# Mutational analysis of a nanobody against a DUF4224 domain-containing protein

Target, a DUF4224 domain-containing protein from Alcaligenaceae: MPETSILLKRPELEELTGTKQPLRMAAWLERRHWVYEPPERRGEIPKVSRQHFEDRMSGKSTTPRRSGPRVDFFLTS

Starting nanobody, numbered sequentially along the chain: EVQLVESGGGLVQTGDSLRLSCAASGSNLRYAIMAWFRQAPGKQRELVARVDLLGTADYADFAKVRFTISRDTAKQTVYLQMSSLRPEDTAVYYCAVRRTTRVYWGQGTQVTVSS

All structures and binding effects described here are computed estimates and would have to be confirmed by experiment.

## Round 1: R98K

R98K, in the nanobody's CDR3, ranked level with the starting design and was not retained. The mutation preserved the positive charge, but neither sequence could be placed reliably on the target.

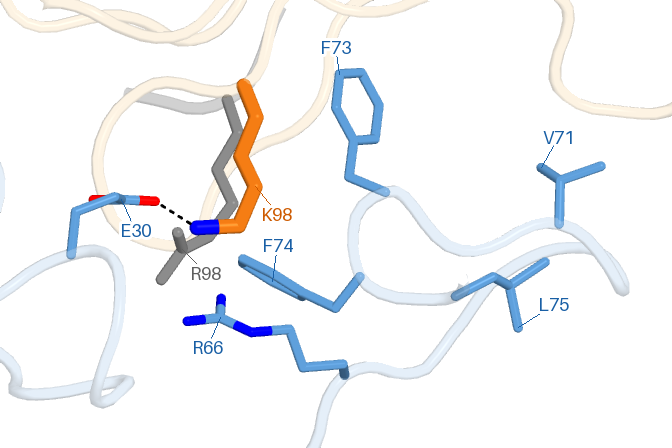
R98K near target E30, F73 and F74, with the old side chain gray, the new one orange and target residues blue. The close-ups each come from a single predicted structure, whose polar contacts are dashed; the text counts only contacts that most of the models share.

## Round 2: R99H

R99H, also in CDR3, ranked worse than the starting design and was dropped. It replaced a long cation with a mostly neutral ring. With the binding mode still uncertain, no contact could explain the result.

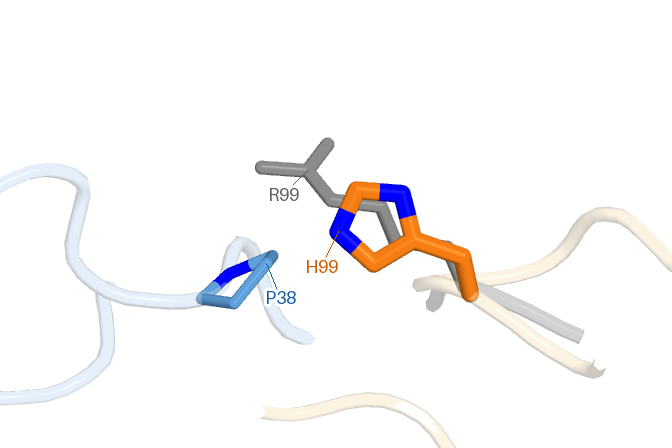
R99H shown with target P38.

## Round 3: Y31N

The CDR1 mutation Y31N was expected to hurt and was discarded. Asparagine offers much less packing surface than tyrosine, although without a dependable pose this remained only a possible cause.

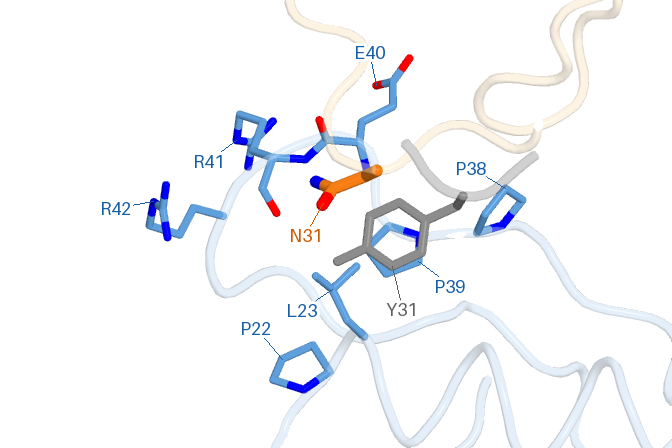
Y31N near target L23, P38 and P39.

## Round 4: T56I

T56I made no clear difference to the ranking, so the starting sequence remained the working design. The more hydrophobic CDR2 side chain left the nanobody's placement unresolved.

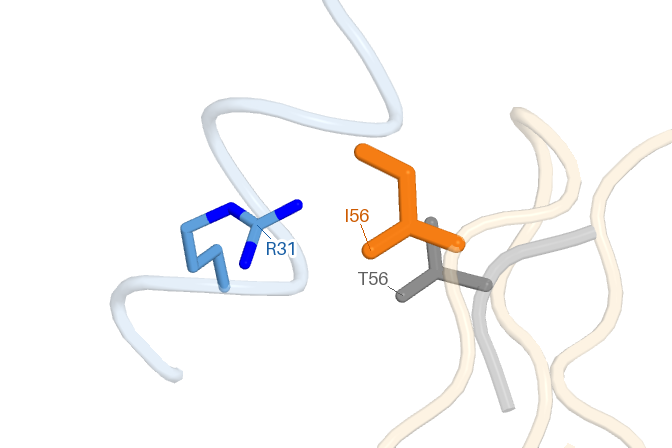
T56I shown with target R31.

## Round 5: I33V/T56I/R98K

I33V/T56I/R98K produced a large predicted gain and became the working design. A credible pose emerged, in which V33 of CDR1 packed against target E30, I56 grazed target R31, and K98 lightly touched target F73 and F74.

T56I and R98K had each been neutral alone, and the smaller valine may have let the target helix settle closer. However, I33V was never tested separately, so the gain belonged to the combination.

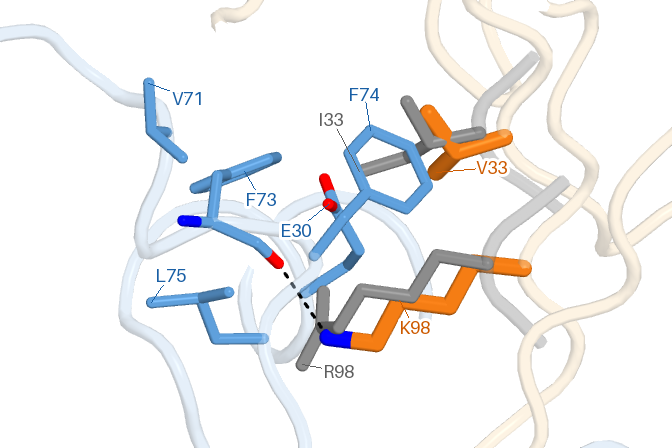
I33V and R98K near target E30, F73 and F74.

## Round 6: L53W/L54W/T100Y

L53W/L54W/T100Y scored far below the working design and was rejected. The two CDR2 leucines had rested on a target helix, L53 against L23, A26 and A27, and L54 against L23, R24 and A27. In CDR3, T100 had packed against target E37 and P38.

With large aromatic residues at all three sites, the pose became unreliable. Crowding was a plausible cause, though it could not be assigned to any one mutation.

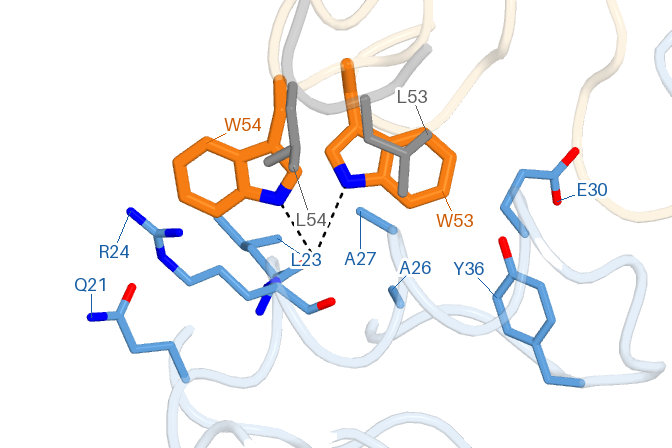
L53W and L54W near target L23, R24, A26 and A27.

## Round 7: R99H

Tested on the new background, R99H ranked better and was carried forward. The arginine had made no persistent contact, whereas histidine brushed target P38. A compact ring may suit a proline surface better than a flexible cation, although the contact was light. The reversal from round 2 suggested that its value depended on the surrounding sequence.

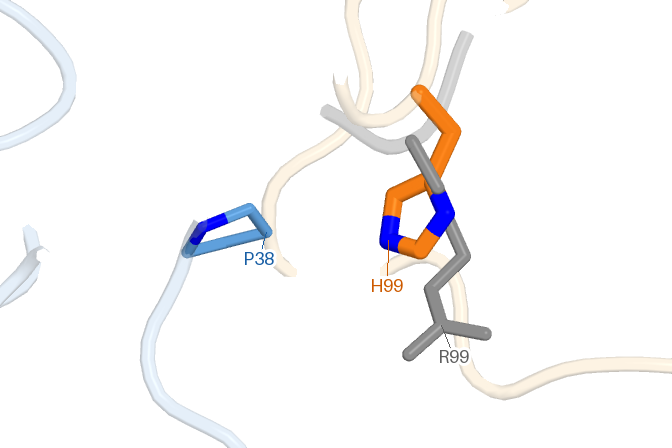
R99H beside target P38.

## Round 8: Y31N/V33Q/L53P

Y31N/V33Q/L53P gave a large predicted loss and was discarded. Nanobody Y31 had spanned target L23, A26, P38 and P39, while V33 had lain against target E30 and F73, and L53 against target L23, A26, A27 and E30.

The variant had no well-defined binding mode. The polar amides may have weakened the packing, and proline may have distorted CDR2, but these effects could not be separated.

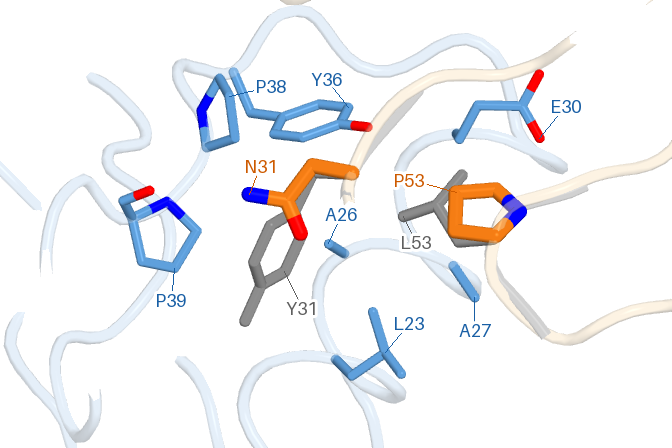
Y31N and L53P near target L23, A26, P38 and P39, with the variant laid onto the earlier design's pose.

## Round 9: T100R

T100R scored below the working design and was not kept. Arginine preserved the threonine's packing on target P38 and added salt bridges to target E37 and E40.

Elsewhere, nanobody K98 replaced R50 as the salt-bridge partner of target E30, and nanobody D52 no longer lay close to that like charge. Framework L47 lost its packing on target L75. The new ion pairs may not have repaid the cost of accommodating a long side chain.

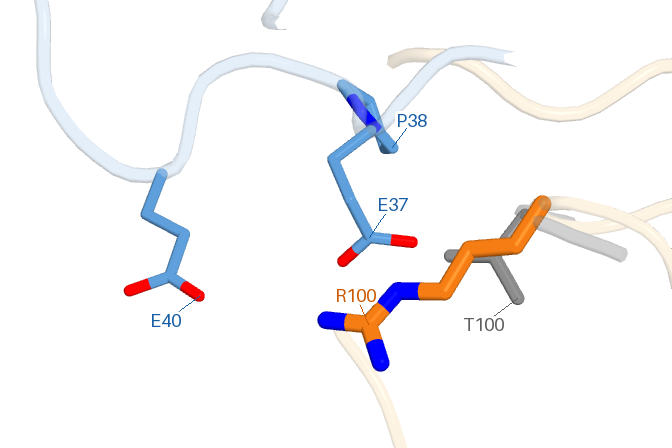
T100R near target E37, P38 and E40.

## Round 10: T100G

T100G was expected to help and entered the working design. Glycine only skimmed target Y36 and P38, but nanobody H99 now packed against P38, and nanobody R102 formed a salt bridge with target E37.

K98 again took over target E30 from R50, and the repulsion involving D52 again disappeared. Because T100R had shared those changes, they could not alone explain the gain. More probably, removing the side chain gave CDR3 the room or flexibility to position its neighboring residues.

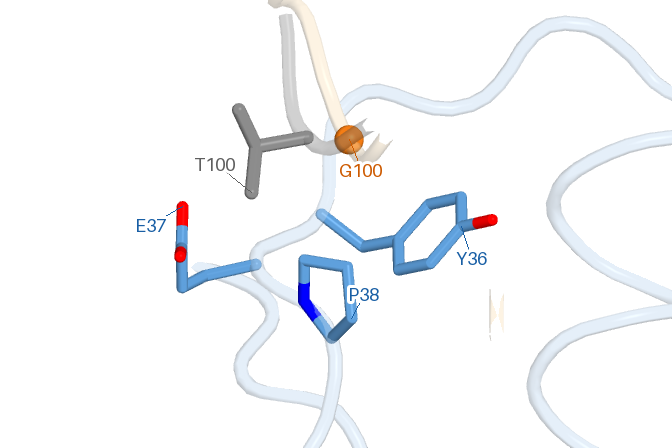
T100G near target Y36, E37 and P38.

## Round 11: T101S

T101S ranked about the same as the working design and was not adopted. This CDR3 threonine had made only glancing contact with target V35 and Y36, whereas serine formed a backbone hydrogen bond to target R66. The exchange brought no evident predicted benefit.

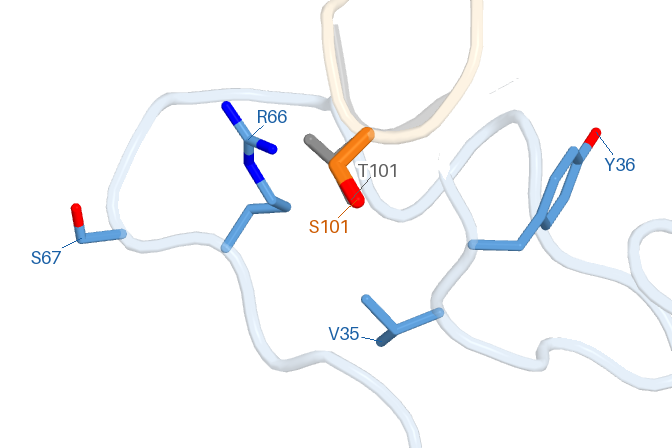
T101S near target V35, Y36 and R66.

## Round 12: Y31L

Y31L ranked far worse, and tyrosine was retained. Leucine still packed against target L23, P38 and P39 but no longer reached A26. Hydrophobicity alone therefore seemed insufficient. A broad aromatic ring probably filled the space between helix and loop more completely, and such rings stack well against proline.

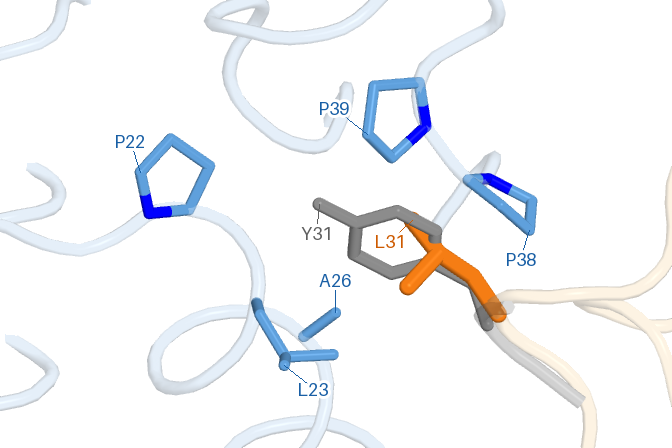
Y31L near target L23, A26, P38 and P39.

## Round 13: Y31I/Y59F/K98R

A large predicted loss followed Y31I/Y59F/K98R, which was rejected. Like leucine, isoleucine kept target L23, P38 and P39 but lost A26. In CDR2, F59 lacked the tyrosine's faint contact with target L75. R98 preserved the salt bridge to target E30 and packed against target F73 and F74.

The resemblance to Y31L made position 31 a likely contributor, but the pose also shifted, and no single mutation could be held responsible.

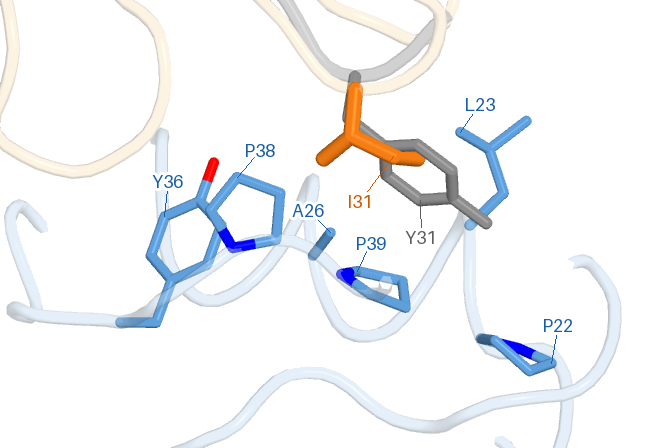
Y31I near target L23, A26, P38 and P39.

## Round 14: Y31R

Y31R was expected to hurt and was set aside. Of the tyrosine's target partners, arginine retained only P39, consistent with a flexible, charged chain fitting this nonpolar patch poorly. The penalty was nevertheless smaller than for leucine, a difference the contacts did not explain.

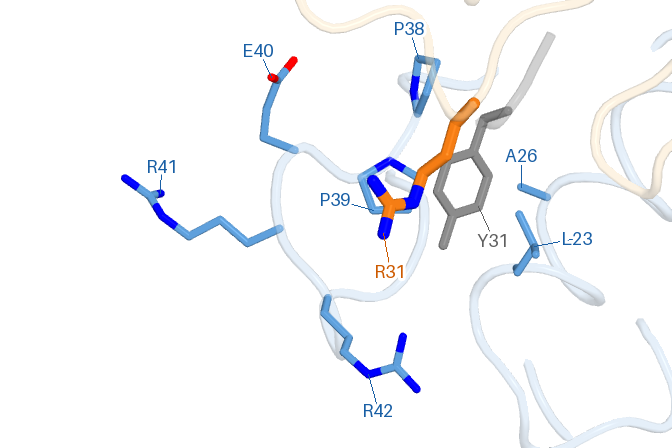
Y31R near target L23, A26, P38 and P39.

## Round 15: Y59F

Y59F alone scored level with the working design and was not retained. Removing the hydroxyl ended the marginal contact with target L75 at no apparent cost. This suggested that the loss in round 13 had arisen mainly from the other mutations.

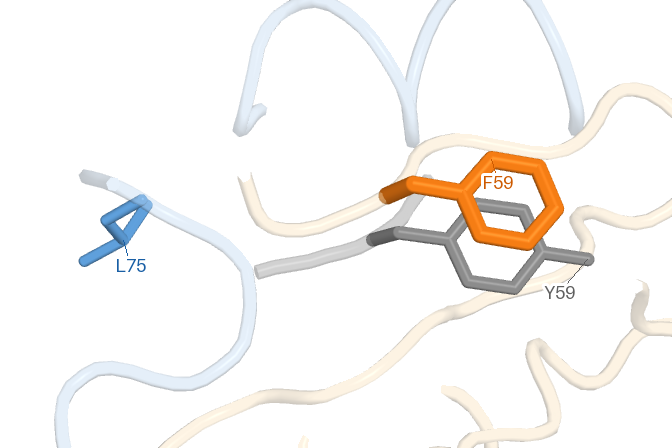
Y59F shown with target L75.

## Round 16: H99Y

H99Y left the ranking essentially unchanged, so histidine stayed. Tyrosine packed against target P38 as histidine had, suggesting that either ring suited the proline. Nanobody K98 and V103 also gained packing on target F74, without a clear predicted gain.

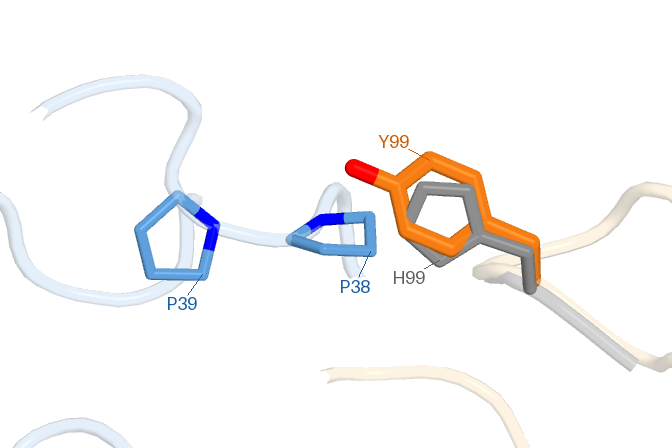
H99Y near target P38 and P39.

## The resulting design and the target's preferences

The best design came from round 10 and carried I33V/T56I/R98K/R99H/T100G. It ranked far better than the starting nanobody, although its interface was predicted with only moderate confidence.

Final sequence: EVQLVESGGGLVQTGDSLRLSCAASGSNLRYAVMAWFRQAPGKQRELVARVDLLGIADYADFAKVRFTISRDTAKQTVYLQMSSLRPEDTAVYYCAVKHGTRVYWGQGTQVTVSS

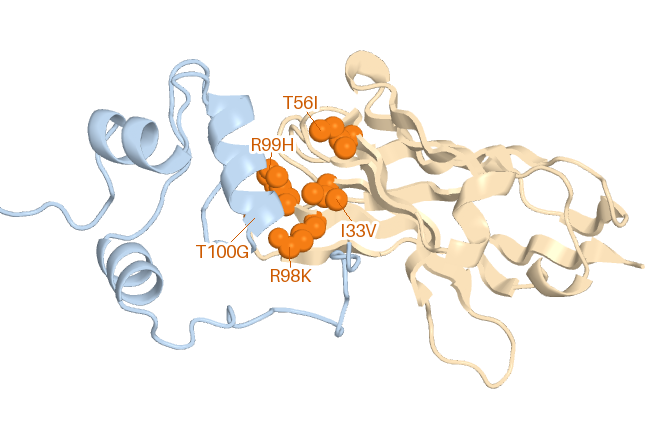
The final complex, with the target pale blue, the nanobody pale orange and the side chains that differ from the start as orange spheres.

The predictions favored tyrosine at nanobody position 31, spanning target L23, A26, P38 and P39, with L53 and L54 covering the adjoining helix. A second hydrophobic patch centered on target F73, which met nanobody V33, A35, F37, R50, K98 and V103. Beside it, framework F37 and W105 packed against target V71, and L47 against target L75, although these framework positions were never varied.

Complementary charges bordered this packing in the model. Nanobody K98 paired with target E30, R102 with target E37, and D52 and D58 with target R31, which also lay close to the like charge of nanobody R50. In CDR3, the predictions favored a histidine or tyrosine ring at position 99 against target P38, followed by glycine at 100, and were indifferent to serine or threonine at 101.

They argued against replacing Y31 with aliphatic, small polar or charged residues, placing arginine at 100, or introducing large aromatics at 53, 54 and 100 together. Overall, the predictions favored close nonpolar packing and room for CDR3 to settle, while additional polar contacts offered no assured gain.